Interviewer: The starting design is a 75-residue minibinder against a 2Fe-2S iron-sulfur cluster binding domain-containing protein from Bacteroidota.

Target: MSTVYKLTLVNDKKGLNLTIDVADGTSILNAAADADVTLPFLCRTGDCSSCVCKLSSGSVRHTPQTVLSETELNEGYMLACSAYITSDSVISTHKEKELAKYRKGI

Starting binder: SNAMRDLMRFGEELERHGIKFKRVNLEIRREDGEIVYVIRAEMEDGETKVHVKRGRRATAREALAEFLRELLRQQ

Here is the predicted structure of the unmutated complex.
């Protein structure tokens, strides 16, 4: 029996508030695509910040990466292409610009 | 403090179950009248595992217990 989690994707500016079922082992990026939600991406390998999202509640595992700093990971930022939910979770999407502002201190 | 003791116990429980980690971090924030706990474990293999619990009456003990349960289930 495969484990299935509820993933809620939220972005108020994009009008996104959708809850989907995600099988264990499916990345956030692919889970969204399977539900016809195209999240930003460029590399799909964890080497860029185009797919940045933020964990609002729940749990995630993230494969090794060097794009996000420890401080940014502590804030809940993650790369959708390299992140996998491990419980029912709520994730804010399209966070690349927010991250850029965070890095500038504004 | 109680949160520090709870974090130390969390680390001991991980070790007891053979879960090897490099670092565990607990961040506590206030957002919109709620307390938010972000617990991050950097595993020896470089994978990062994160749990977020929020609520007006959320506690570190509850957040850590939930995260531990998740980590044990993933074994």
């Amino acid at each position: 029996m495969s484990t299935v989690y509820k993933l809620t994707l939220v972005n108020d500016k994009k009008g996104l508030n959708l809850t989907i079922d995600v099988a264990d082992g499916t990345s956030i990026l692919n889970a969204a695509a399977d539900a016809d939600v195209t999240l930003p991406f460029l590399c799909r390998t964890g080497d860029c910040s185009s797919c940045v999202c933020k964990l609002s509640s729940g749990s995630v595992r993230h494969t090794p990466q060097t794009v996000l700093s420890e401080t940014e990971l502590n804030e809940g930022y993650m790369l959708a292409c390299s992140a996998y939910i491990t419980s029912d979770s709520v994730i804010s999407t399209h966070k690349e610009k927010e991250l850029a502002k965070y890095r500038k201190g504004i | 403090s109680n949160a520090m003791r709870d974090l130390m116990r969390f680390g001991e429980e991980l070790e007891r179950h053979g879960i090897k980690f490099k670092r565990v971090n607990l961040e506590i924030r206030r957002e919109d009248g709620e307390i938010v706990y972000v617990i991050r474990a950097e595993m020896e293999d470089g994978e990062t595992k994160v749990h977020v619990k929020r609520g007006r009456r959320a506690t570190a003990r509850e957040a850590l217990a939930e995260f531990l349960r998740e980590l044990l289930r993933q074994q």

How does it sit?

Designer: Its third strand pairs with a target strand, binder Thr48, Val50 and Val52 making backbone hydrogen bonds to target His62, Val60 and Gly58. Its other strands face the target helix carrying Glu70 and Asn74, and its second helix reaches target Thr86. All structures and outcomes here are computed, with nothing measured in a lab.

Interviewer: What happens on changing binder histidine 51 to lysine?

Designer: The modelled interface improves greatly, making this the best design so far. Both side chains only graze target Gly58 and Ser59 from the third strand, and some packing elsewhere is lost, so the contacts don't explain the gain.

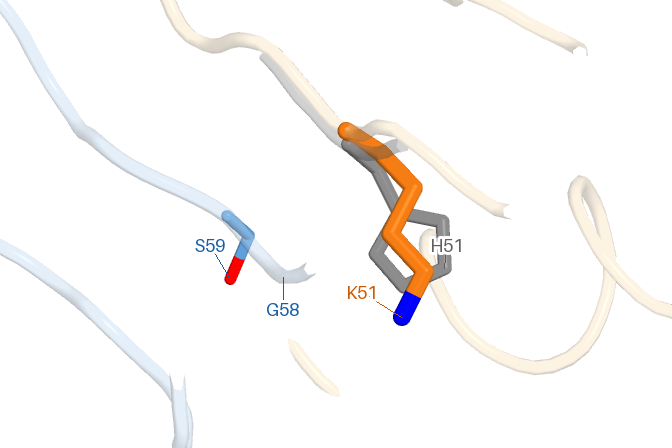
Histidine 51 to lysine beside target Gly58 and Ser59, with the old side chain gray, the new one orange and target residues blue. Dashes in these pictures mark polar contacts in a single prediction; a bond that most other predictions lack is treated as absent in the text.

Interviewer: And next door, valine 52 to arginine?

Designer: Computed binding goes down sharply. Valine rests against target Leu55, Ser56 and Ser57, whereas the arginine candidate cannot be placed reliably. A long, charged side chain may not fit there.

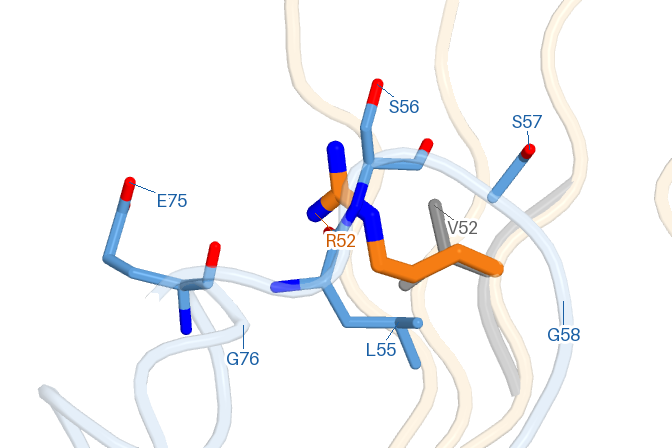
Valine 52 to arginine, overlaid on the earlier pose, near target Leu55 through Gly58.

Interviewer: What about lysine 49 to glutamate?

Designer: It is predicted to bind worse. Either residue lies against target Arg61, and binder Glu47 regains packing there. An acid facing arginine looks attractive, but Glu49 forms no salt bridge, and the loss has no clear cause.

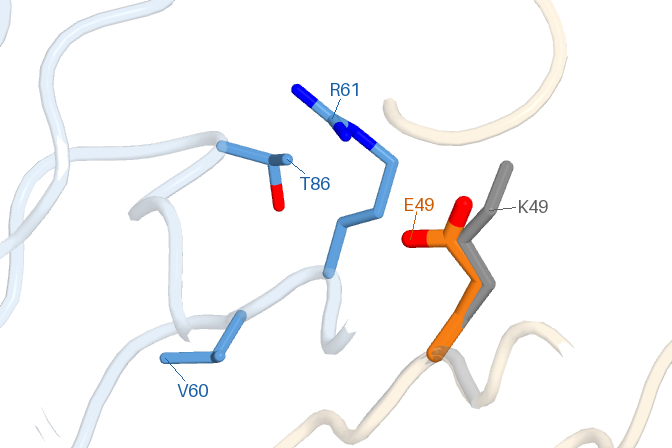
Lysine 49 to glutamate beside target Val60 and Arg61.

Interviewer: How does lysine 51 to leucine fare?

Designer: The calculation strongly disfavors it, so lysine stays. No dependable binding arrangement emerges, which lysine's faint contact with target Gly58 and Ser59 doesn't account for.

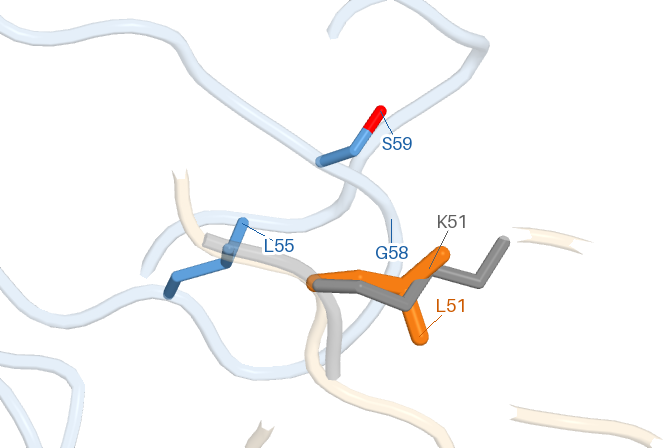
Lysine 51 to leucine, overlaid on the earlier pose, near target Gly58 and Ser59.

Interviewer: What of valine 38 to histidine together with valine 50 to tyrosine?

Designer: Computed binding goes up, and both edits are kept. On the second strand, His38 replaces packing against target Asn74 with a hydrogen bond to its backbone. Tyr50 retains the strand pairing, adds packing against target Leu55, Asn74 and Gly76, and hydrogen-bonds to the backbones of the last two. Its reach and hydroxyl plausibly help, though neither edit can be credited alone.

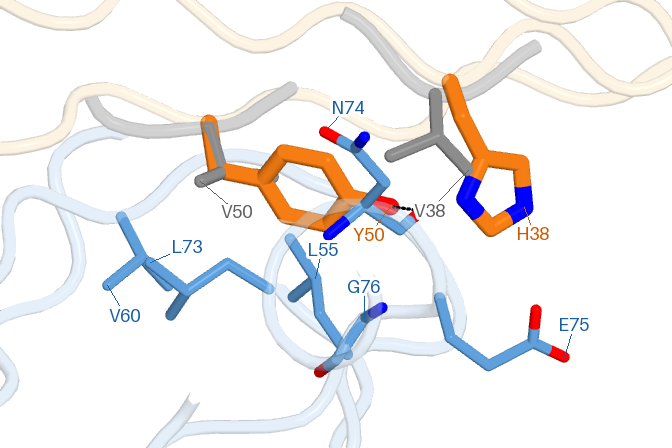
Valine 38 to histidine and valine 50 to tyrosine, with target Leu55, Asn74 and Gly76.

Interviewer: And valine 52 to leucine?

Designer: The modelled interface deteriorates badly. Leucine touches the same target residues as valine, but binder Tyr50 loses its packing against target Leu55 and Gly76. The extra bulk may disturb that neighbor.

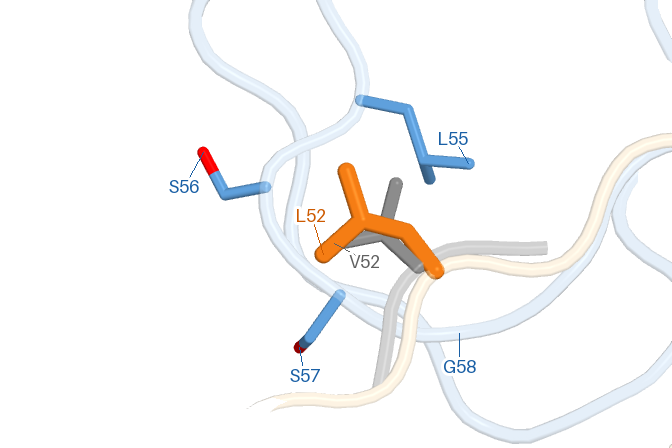
Valine 52 to leucine against target Leu55 through Gly58.

Interviewer: On the second strand, what does glutamate 42 to arginine do?

Designer: It is expected to reduce affinity. A like-charge pairing with target Glu70 becomes a salt bridge, but binder His38 loses its hydrogen bond to target Asn74. That may outweigh the better charge match.

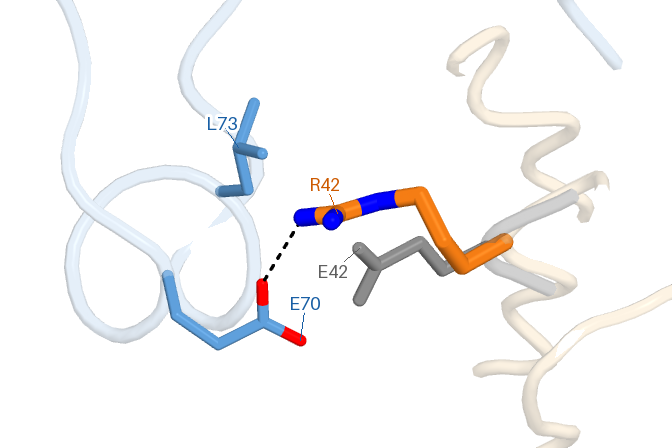
Glutamate 42 to arginine near target Glu70 and Leu73.

Interviewer: Suppose arginine 40 to tyrosine accompanies valine 52 to leucine?

Designer: That candidate is predicted to bind far worse. Tyr40, on the second strand, still lies against target Leu73 and Asn74 but lacks arginine's hydrogen bond to Asn74. Leu52 keeps valine's contacts. Since leucine alone is already very costly, the tyrosine's effect is unclear.

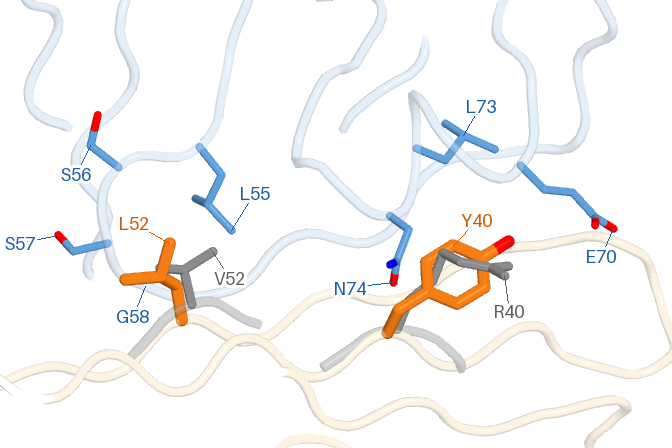
Arginine 40 to tyrosine and valine 52 to leucine, with target Leu55, Leu73 and Asn74.

Interviewer: What about lysine 49 to tyrosine?

Designer: The calculation favors it, and it joins the best design so far. Like lysine, tyrosine leans on target Arg61, and its uncharged ring may suit arginine's flat guanidinium group better than either lysine or glutamate does. Binder Glu47 also gains packing against Arg61, while binder Arg29 gains contacts with target Asn74 and Glu75.

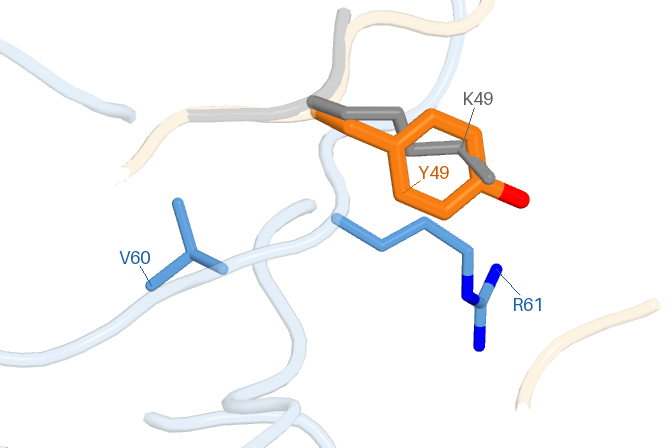
Lysine 49 to tyrosine beside target Val60 and Arg61.

Interviewer: And tyrosine 50 to histidine, with the binder's own glutamate 70 to tyrosine?

Designer: Computed binding falls steeply. His50 loses target Gly76 and hydrogen-bonds to the backbone of Leu73 instead of Asn74. In the second helix, Tyr70 trades a hydrogen bond to target Ser59 for one to Thr86, while binder Gln74 loses target Asp24 and Thr86. Either edit could be responsible.

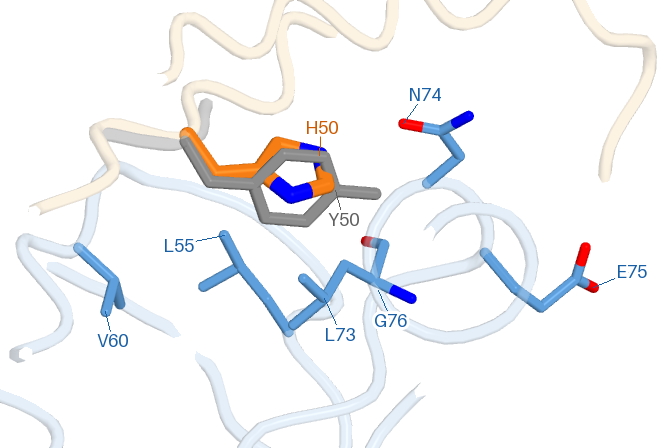
Tyrosine 50 to histidine among target Leu55, Leu73, Asn74 and Gly76.

Interviewer: On the first strand, how about glutamate 27 to serine?

Designer: Predicted binding is about the same, so the edit isn't kept. Glutamate only brushes target Asn74 and serine makes no lasting contact, so little seems to be at stake.

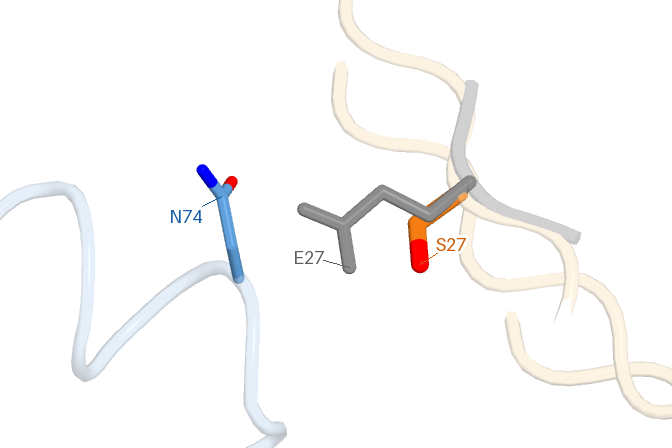
Glutamate 27 to serine near target Asn74.

Interviewer: What does valine 52 to tryptophan do?

Designer: It is expected to reduce affinity greatly. Tryptophan keeps valine's contacts and also reaches target Asn74, Glu75 and Gly76, but binder Tyr50 loses its Leu55 packing and Asn74 hydrogen bond. The two rings appear to compete for one space.

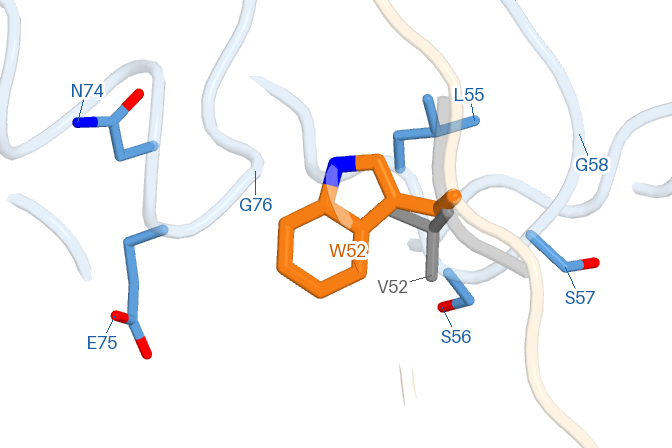
Valine 52 to tryptophan, with target Leu55 through Gly58 and Asn74 through Gly76.

Interviewer: And glutamate 47 to tyrosine?

Designer: The modelled interface holds level, and glutamate stays. This third-strand position gives up a salt bridge with target Arg61 for packing against Thr63 and Pro64, possibly an even trade.

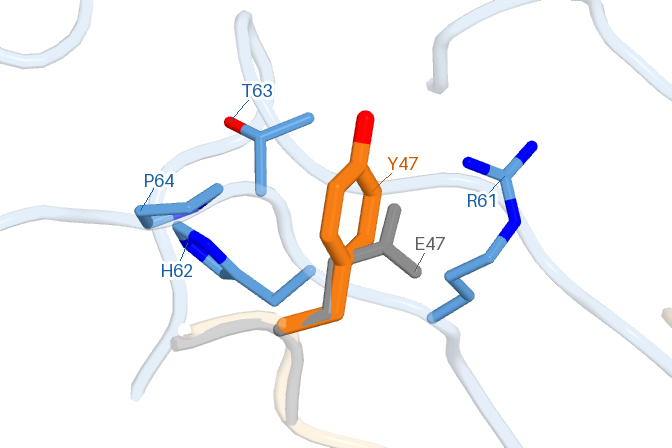
Glutamate 47 to tyrosine near target Arg61, Thr63 and Pro64.

Interviewer: In the second helix, what about arginine 73 to glutamine?

Designer: The calculation is largely indifferent, and arginine remains. Hydrogen bonds to target Tyr5 and the Thr86 backbone vanish without replacement, suggesting that they contribute little.

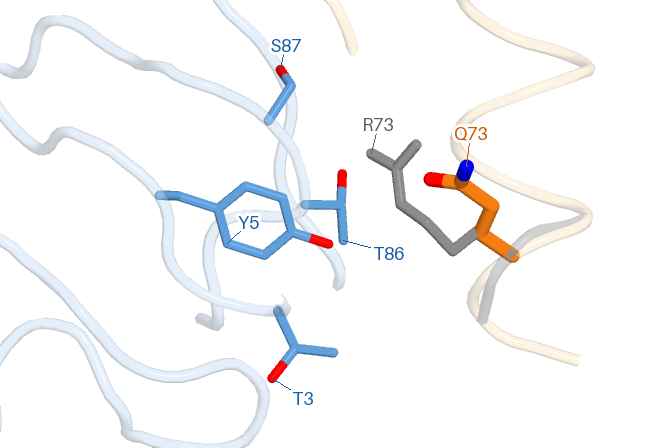
Arginine 73 to glutamine near target Tyr5 and Thr86.

Interviewer: How do glutamate 27 to glutamine and arginine 54 to histidine fare together?

Designer: Computed binding hardly moves, and neither is carried forward. Gln27 gains a hydrogen bond to the backbone of target Asn74. His54, on the third strand, keeps the bond to the backbone of target Ser56 but loses the packing there. The effects may be small or may cancel.

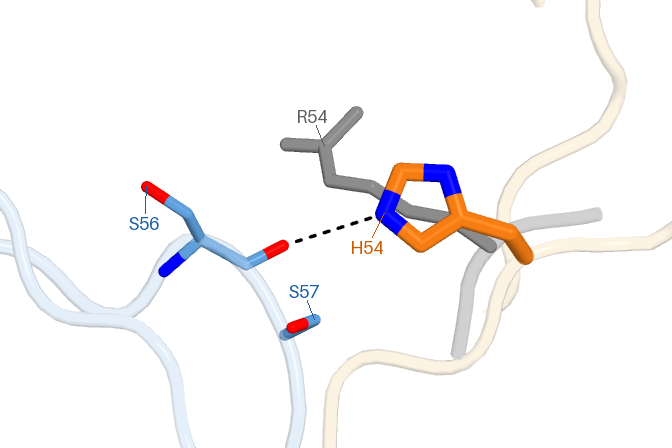
Arginine 54 to histidine beside target Ser56 and Ser57.

Interviewer: And tyrosine 50 to asparagine with valine 52 to tyrosine?

Designer: The pair is heavily disfavored by the calculation. Asn50 retains only the strand pairing. Tyr52 takes over the hydrogen bonds to the backbones of target Asn74 and Gly76, but gives up valine's packing against Ser56 and Ser57. Supplying those bonds from another position apparently isn't enough, though the two edits can't be separated.

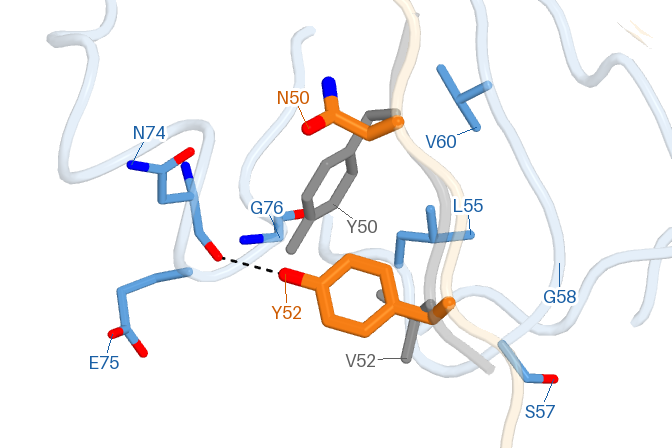
Tyrosine 50 to asparagine and valine 52 to tyrosine, with target Leu55, Asn74 and Gly76.

Interviewer: Which design comes out best overall?

Designer: The one combining histidine 51 to lysine, valine 38 to histidine, valine 50 to tyrosine and lysine 49 to tyrosine. It is predicted to bind far better than the start, with a confidently modelled interface.

Final binder: SNAMRDLMRFGEELERHGIKFKRVNLEIRREDGEIVYHIRAEMEDGETYYKVKRGRRATAREALAEFLRELLRQQ

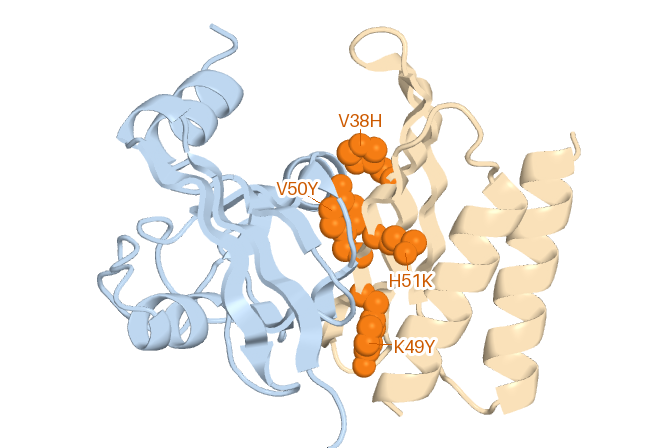
The final complex, with the target pale blue, the binder pale orange and side chains that differ from the start as orange spheres.

Interviewer: So what does this target want from a binder?

Designer: The predictions favor a strand paired along target Gly58 to His62, with binder positions 49 to 52 carrying the interface. They prefer tyrosine at 49 against target Arg61, lysine at 51 for reasons the contacts leave open, and compact valine at 52. Tyrosine at 50 and histidine at 38 are favored as a pair, both bonding to the backbone of target Asn74.

They argue against enlarging binder position 52, placing leucine at 51, or relying on charge matching alone at 42 and 49. Binder positions 27, 47, 54 and 73 tolerate the edits tried. Added contacts seem a poor bargain when they disturb the binder's Tyr50 or His38.